The binder covers a mixed surface on its target, a YchJ-like middle NTF2-like domain-containing protein from Gammaproteobacteria. Acid-rich helices border strands that carry aromatic and other nonpolar side chains.

Target sequence: MTEHQATPDLCPCGSQRAFTDCCLPLLNGTHQAATPEALMRSRYSAHATGNPEYVIATYHSSRHAAEFREDIEQACHDVCWQSLEIVETTPASRAITDDDQEGWVEFIAHFSEEGHPGQLHERSRFVREQGLWRYIDGSMNQHDTSQTTQPATRQTPVRNSVNVGRNDPCPCGSGKKYKKCCG

Starting design, a 70-residue minibinder: QPDYRREMYRRIEEAADEFIDRNYDAIRARSGDDDEAAAVAAARERLIRRAIIYYLFFNGFPYFFQQFLQ

Backbone model:
């Protein structure tokens, strides 16, 4: 775990603030993230410093992250996170109030895994769950093709003829809702 | 409740196998003239490992498969 994870003086999240004044108080539970951006930065720092429990705890409960604990632990061990750039937040972080229940963070993250470079450019969605910001899902909005190849949602990658009606069964699918069918 | 971890693995493995089938010649050529079966198995393992990283962190594993050939 500690082989690729260091505790630097500057925060790994790229904010240029001291770690002790940026993400560390979130990682150790002294404070809670006040905005989606703060949560994104703290989750990145948790990955970078090998803190899988913080990663698990800050997923929205619908993601069932504890079931992936060993996978998350292994990824923290195997992945060397190199940089994070926050491209945009919606709403802007300074405009977030207690009334906001949803927010988005577009970011670019670079990493290396076994010497092989990797990059993610995603727009991640955050929602409040019991008053606290949680990461729930994301999309590749920079790539319209990802939205056309993955019609969204979700992101269950499943797609058979399911979207035909099952999600809305009424007459037919409108694609997603159906919900009631779920449950 | 569904077993979400097993379902993630099932989907990732299926996608990796389909990707390998469609890109077999390109994957084999990257290994040179080495043991073809070993090269394909190594590629599969690597695709799955990266897809898991993408799925767990950022929900974006389809783009990883494309990057693998680059």

No binding experiment stands behind these structures and outcomes; all are predictions. Each round changes the current lead, initially the starting design, and is compared with it. Changed residues always belong to the binder, and their contact partners to the target.

## Round 1

Would Arg5Phe + Phe58Tyr tighten or loosen the grip on the target? Loosen it greatly, the prediction says, so the current lead stays. In the first helix, Arg5 forms a salt bridge with target Asp71, which phenylalanine cannot do. Loop residue Phe58 rests against target Phe107, Leu120 and Glu122. The variant has no reliable docked structure, leaving the cause unresolved.

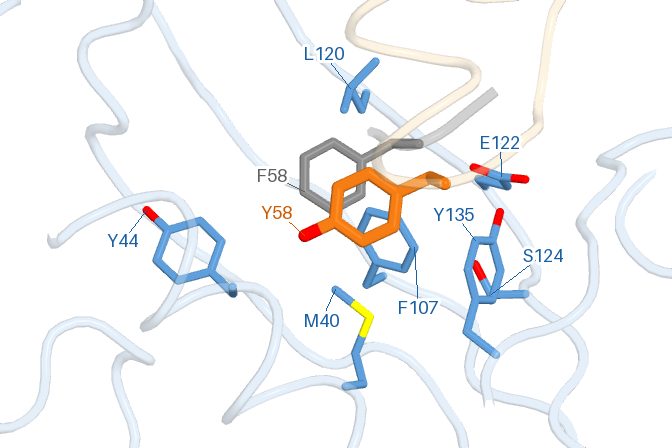
Phe58Tyr near target Phe107, Leu120 and Glu122, with the old side chain gray, the new one orange and target residues blue. The close-ups each come from a single predicted structure, whose polar contacts are dashed; the text goes by what most predictions agree on, which may be fewer bonds.

## Round 2

Verdict on Asn59Gln + Tyr63Val? Predicted to be about neutral, and not kept. Binder loop position 59 only grazes the target with either amide. In the third helix, valine takes over the tyrosine's contact with target Met140, suggesting that a ring is unnecessary there.

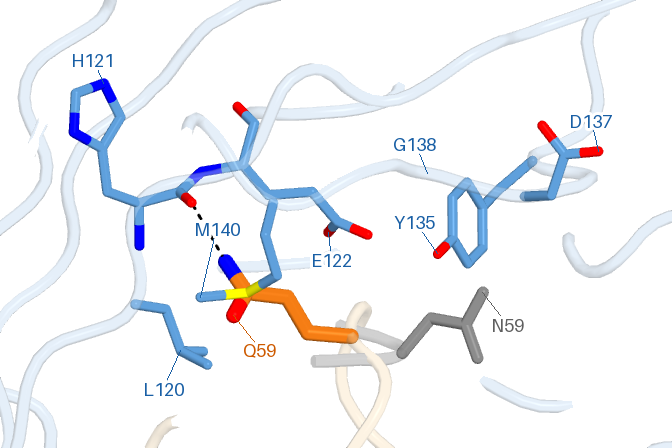
Asn59Gln near target Glu122, Tyr135 and Asp137.

## Round 3

What is the expected effect of Arg11Lys + Tyr54Met on binding? Little or none is expected, and the current lead stands. Position 11 makes no lasting contact. In the second helix, Met54 still meets target Leu120 but gives up the tyrosine's contact with Phe111 and hydrogen bond to the Gln119 backbone. A flexible nonpolar chain seems an adequate substitute.

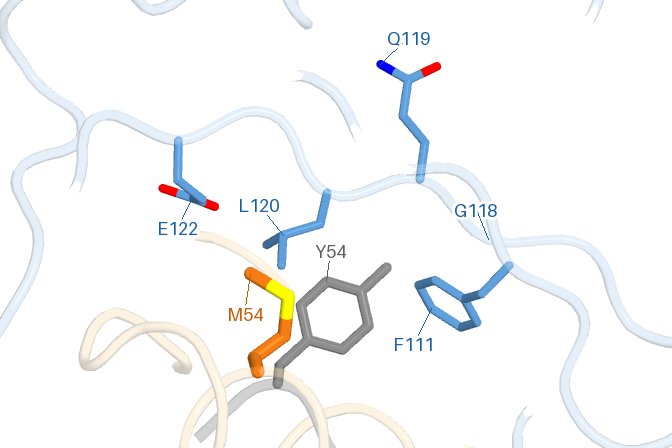
Tyr54Met near target Phe111, Gln119 and Leu120.

## Round 4

Would Ile53Asp + Gly60Ile + Pro62Thr + Tyr63Leu tighten or loosen the grip? Loosen it, by prediction, so the set is dropped. Asp53 replaces a nonpolar side chain with negative charge near target Asp78 and Glu113, where repulsion is plausible. Binder Arg50 also loses several contacts. Ile60 reaches target Glu122, but Leu63 lets go of Met140.

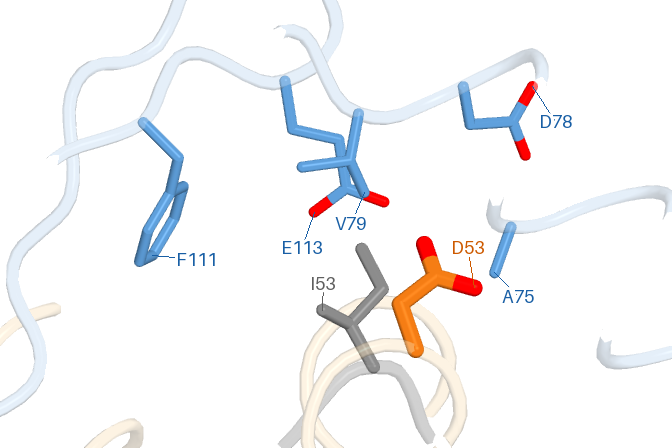
Ile53Asp near target Asp78, Val79 and Glu113.

## Round 5

Verdict on Arg46Lys + Arg50Pro + Leu56Glu + Gly60Arg? Strongly detrimental in the prediction, and discarded. No dependable pose emerges, so the reasons are inferred. Proline may disrupt the second helix while removing Arg50's salt bridge to target Glu113. Glutamate puts charge where Leu56 nestles against target Phe68, Asp71 and Ile72.

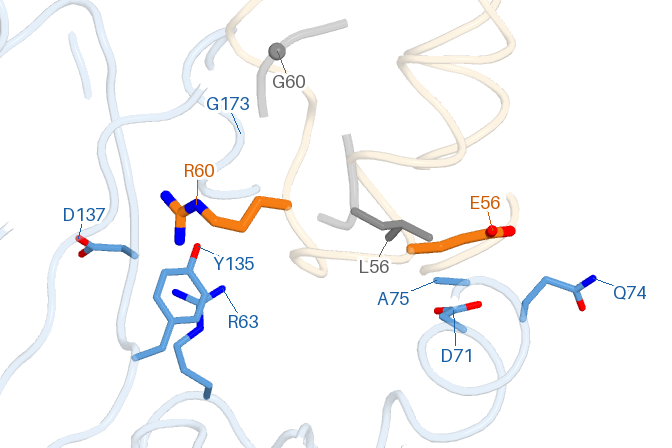
Leu56Glu + Gly60Arg near target Arg63, Asp71 and Asp137.

## Round 6

How should Arg49Leu + Arg50Gly + Ile53Phe + Tyr54Phe affect binding? They are expected to diminish it and are not kept. Removing these second-helix arginines erases the salt bridges to target Glu113 and Glu114. Phe53 finds target Trp81, but Phe54 makes no stable contact. The helix appears to lose charge pairing and packing together.

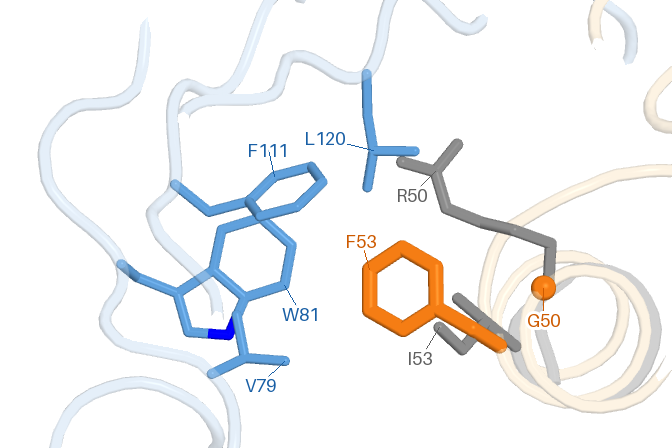
Ile53Phe + Arg50Gly near target Val79, Trp81 and Phe111, with the old binder overlaid on the new pose.

## Round 7

Would Arg5Glu + Met8Ile + Leu56Phe + Phe58Leu tighten or loosen the grip? Loosen it sharply, as modelled, and the current lead remains. The complex cannot be placed with confidence. Glu5 could repel target Asp71, the arginine's partner, while the changes at 8 and 56 reshape the side chains lying against target Phe68.

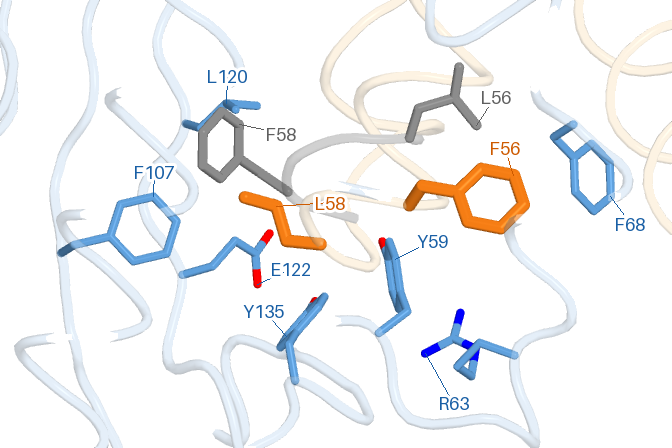
Phe58Leu + Leu56Phe near target Phe68, Phe107 and Leu120.

## Round 8

Verdict on Tyr4Asn + Tyr9His + Arg49Tyr + Leu56Asn? Predicted to be detrimental, and set aside. Asn4 and His9 still hydrogen-bond to the target's helical face. Tyr49, however, trades salt bridges with target Glu113 and Glu114 for a hydrogen bond to Asp78, and polar Asn56 loses target Phe68. Either loss could contribute.

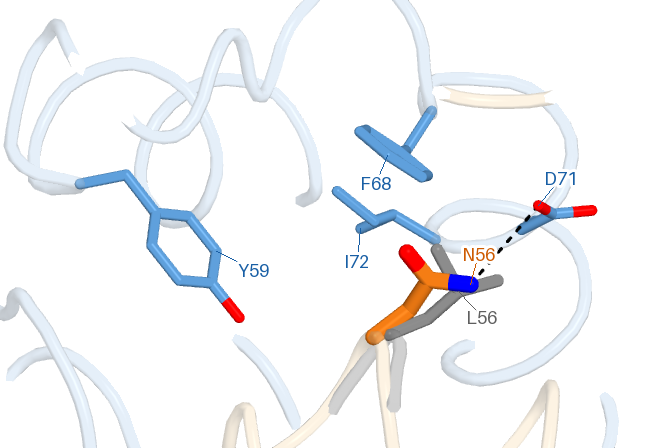
Leu56Asn near target Phe68, Asp71 and Ile72, with the old binder overlaid on the new pose.

## Round 9

What effect is expected from Pro2Lys + Arg5Ser + Arg11Pro + Ile52Thr? Much weaker predicted binding, so none is kept. There is no trustworthy pose to inspect. Serine cannot replace Arg5's salt bridge to target Asp71, and Pro11 may break the first helix. Positions 2 and 52 only skim the target in the current lead.

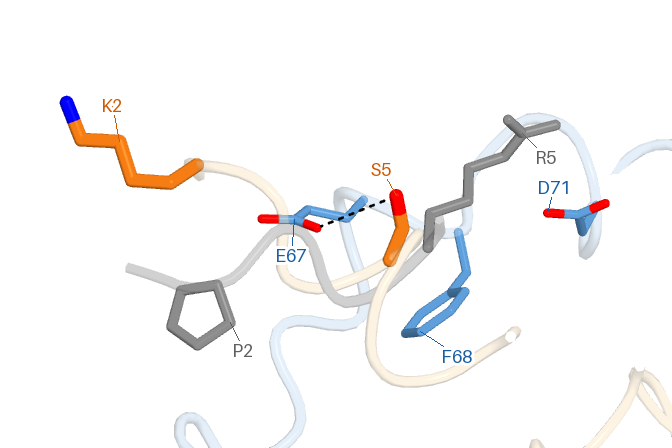
Arg5Ser + Pro2Lys near target Glu67, Phe68 and Asp71.

## Round 10

Would Tyr4Arg + Phe58Asp tighten or loosen the grip? Tighten it, the prediction says, and this becomes the current lead. Arg4 keeps the tyrosine's contacts with target His64 and Phe68 and adds a salt bridge to Glu67. Asp58 abandons the phenylalanine's packing and just brushes target Tyr135 and Gly138. In the shifted pose, binder Arg49 also pairs with target Asp78. Better charge matching may explain the gain, though neither change is tested alone.

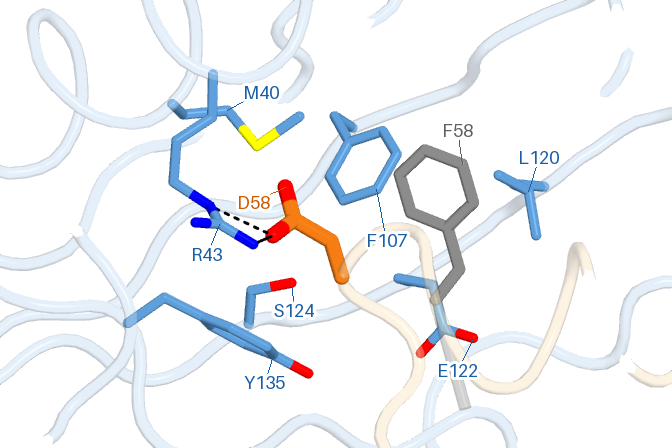
Phe58Asp near target Phe107, Leu120 and Tyr135.

## Round 11

Verdict on Ile53Leu + Tyr55Trp + Asn59Gln + Gln67Asn? Predicted to be beneficial, and all are carried forward. Leu53 retains nonpolar contact with target Val79 and Phe111 while leaving charged Glu113, perhaps a better fit. The longer Gln59 reaches target Met140, although that change brought no gain in round 2. Trp55 hardly touches the target, and Asn67 has no steady partner.

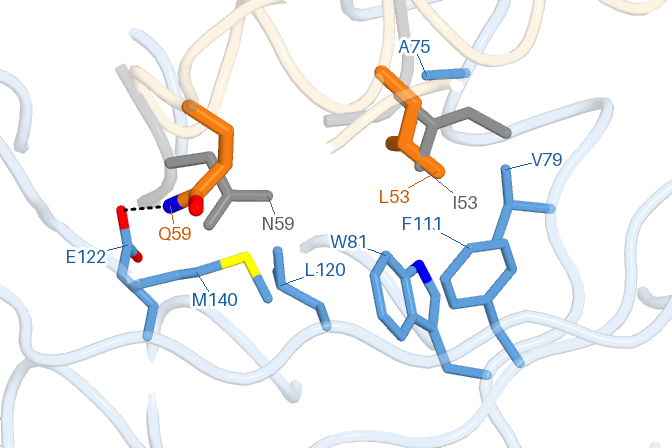
Ile53Leu + Asn59Gln near target Val79, Phe111 and Met140.

## Round 12

What should Tyr9Gln + Arg49Lys + Tyr54His + Leu56Phe do to binding? They are expected to diminish it greatly and are dropped. Lys49 preserves the arginine's contacts, but Gln9 loses target Asp71, and His54 loses Phe111 and the Gln119 backbone. Phe56 gives up target Ile72 and the backbone hydrogen bonds to target Tyr59 and Arg63, suggesting that the ring fits poorly.

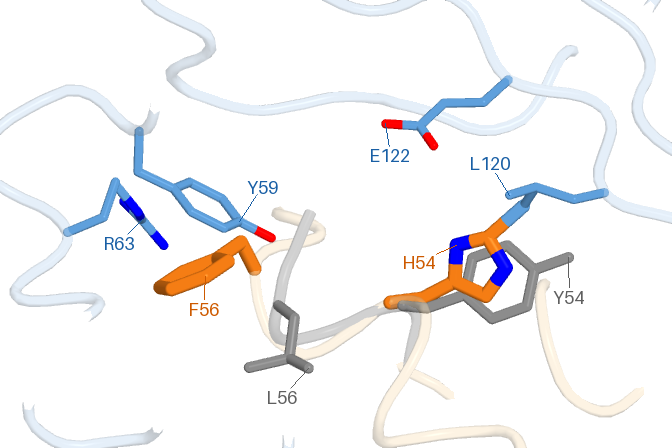
Leu56Phe + Tyr54His near target Tyr59, Arg63 and Leu120, with the old binder overlaid on the new pose.

## Round 13

Would Tyr9His + Glu14Arg + Gly32Pro + Phe61Pro tighten or loosen the grip? Tighten it, as computed, making this the current lead. His9 holds target Asp71 just as tyrosine does, and the other changed positions have no steady target contact. As the pose shifts, binder Arg5 reaches target Glu70 and binder Leu53 meets target Trp81. The prolines might stiffen the binder, but the changed residues' own contacts do not explain the gain.

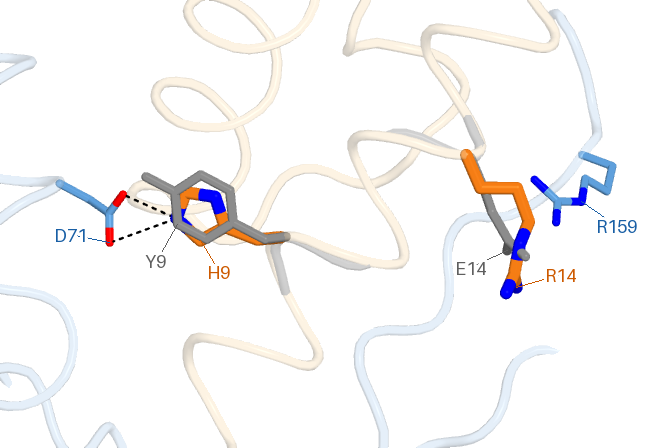
Tyr9His + Glu14Arg with target Asp71 and Arg159, the old binder overlaid on the new pose.

## Round 14

Verdict on Glu7Arg + Arg14Asp + Ile52Met + Pro61Ile? Strongly detrimental by prediction, so the current lead holds. Met52 touches target Asp71 as isoleucine does, and the other positions stay off the interface. Binder Arg5 loses its packing against target Glu70, but the contacts hardly account for so large a drop.

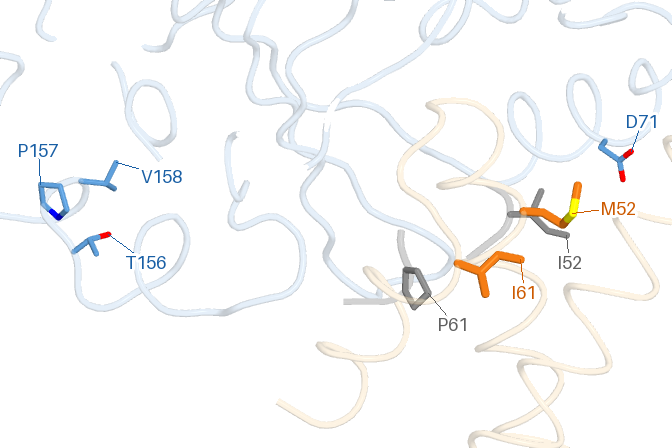
Ile52Met + Pro61Ile with target Asp71, Pro157 and Val158.

## Round 15

What is the expected effect of Arg50Leu + Trp55Ala + Pro62Glu + Tyr63Val? Predicted binding stays about the same, and the set is not adopted. Leu50 keeps contact with target Phe111 but loses the salt bridge to Glu113 and hydrogen bonds to the His116 and Pro117 backbone. Binder Arg46 now pairs with target Glu113, possibly compensating. Val63 moves from target Asn141 to Met140, while positions 55 and 62 have little contact to lose.

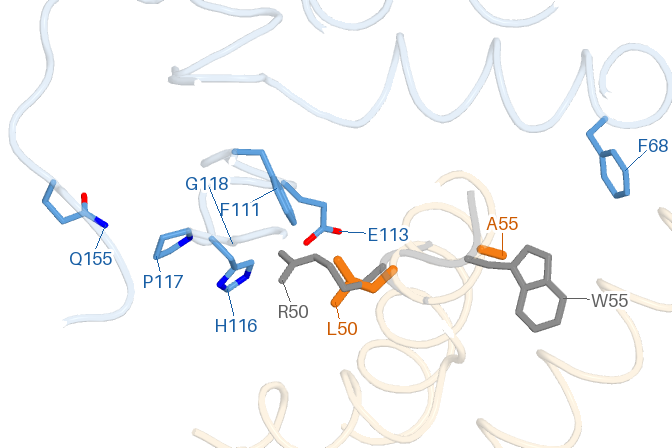
Arg50Leu + Trp55Ala near target Phe68, Phe111 and Glu113.

## Round 16

Would Glu7Gly + Leu53Phe + Tyr54Phe + Asp58Asn tighten or loosen the grip? Loosen it, in the model, so they are left behind. Phe53 keeps the leucine's partners, but Phe54 lacks the hydroxyl to bond to the target's Gln119 backbone. Asn58 trades a hydrogen bond to target Gly138 for bonds to Arg63 and Tyr135. Gly7 may weaken the first helix. No single cause stands out.

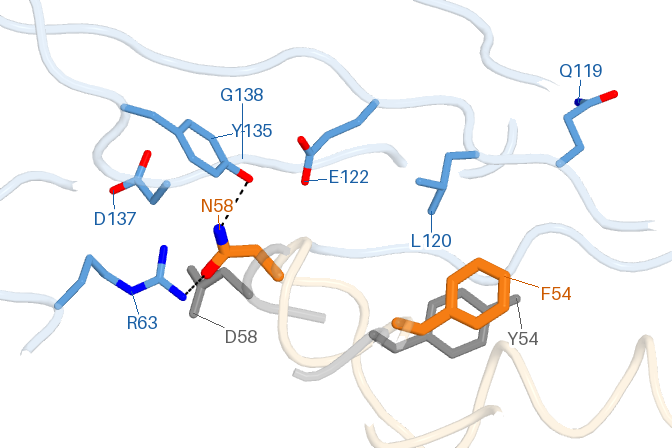
Asp58Asn + Tyr54Phe near target Arg63, Gln119 and Tyr135.

## Round 17

Verdict on Trp55Ser + Phe57Leu? Predicted to be detrimental, and not kept. At the end of the second helix, Phe57 lies among target His47, Trp81, Phe107 and Leu120; the smaller leucine packs only against Leu120. Since position 55 tolerates alanine in round 15, an underfilled pocket is the likelier cause.

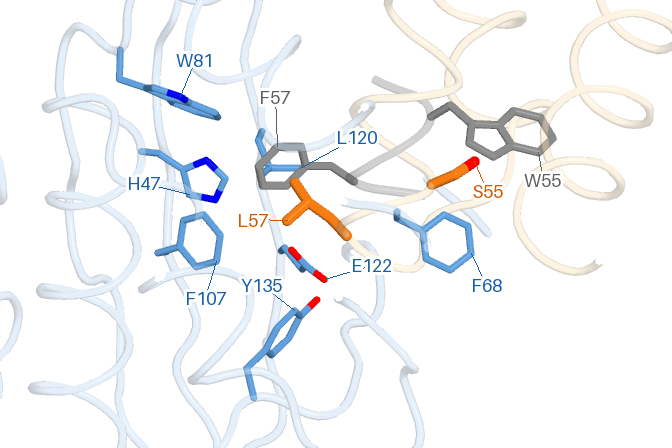
Phe57Leu + Trp55Ser near target His47, Phe68, Trp81 and Phe107.

## Round 18

How should Arg14Trp + Leu53Arg + Gln66Asp + Gln70Ile affect binding? They are expected to diminish it greatly and are discarded. Arg53 gains a salt bridge to target Glu113 but loses Trp81 and Phe111, and binder Arg46 and Arg50 shed contacts too. Trp14 reaches target Tyr178, while the changed tail residues make no lasting contact. Charge seems a poor trade for nonpolar packing at 53.

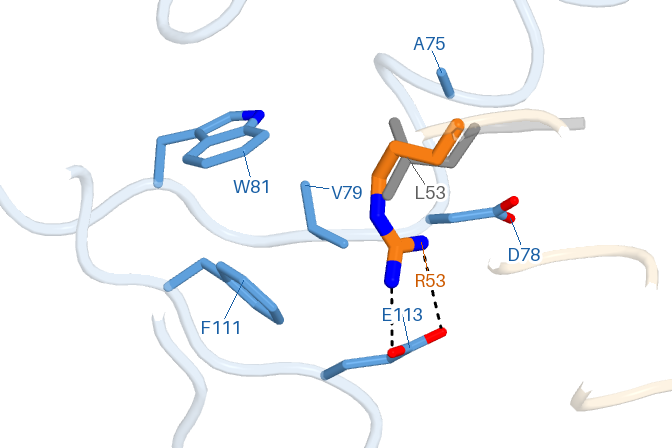
Leu53Arg near target Val79, Trp81, Phe111 and Glu113.

## What the predictions favor

The best design comes from round 13 and includes the changes from rounds 10 and 11. It is predicted to bind far better than the starting design, with a confidently modelled interface.

Final sequence: QPDRRREMHRRIERAADEFIDRNYDAIRARSPDDDEAAAVAAARERLIRRAILYWLFDQGPPYFFQNFLQ

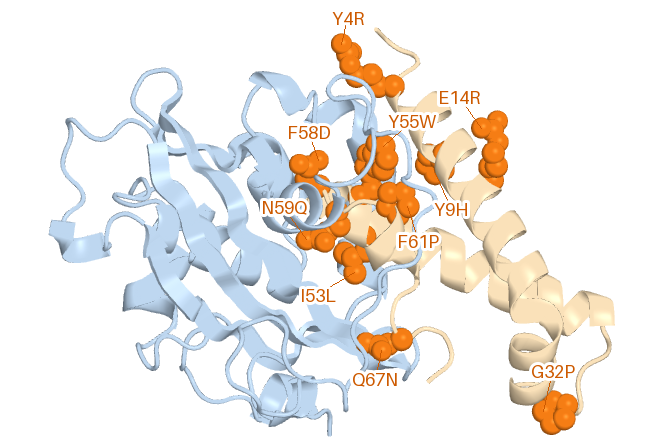
The final complex, with the target pale blue, the binder pale orange and side chains that differ from the start as orange spheres.

The predictions favor a nonpolar center flanked by positive charge, although grouped changes leave individual contributions uncertain. At the center, the binder does best with leucine at 53 against target Val79, Trp81 and Phe111, leucine at 56 against Ile72, and phenylalanine at 57 reaching His47, Trp81 and Phe107. Binder position 54 suits tyrosine, or possibly methionine, against target Leu120.

On one flank, binder Arg4 and Arg5 pair with target Glu67, Glu70 and Asp71, Met8 covers target Phe68, and histidine or tyrosine at 9 hydrogen-bonds to Asp71. On the other, binder Arg49 and Arg50 meet target Asp78, Glu113 and Glu114, though leucine can serve at 50, apparently with Arg46 stepping in. Binder position 58 need not be aromatic, and 55 and 63 tolerate smaller side chains.

The predictions argue against replacing binder Arg5, stripping the charge from 49 and 50 together, putting either charge at 53, making 56 polar or aromatic, shrinking 57, or placing proline in the middle of a contacting helix.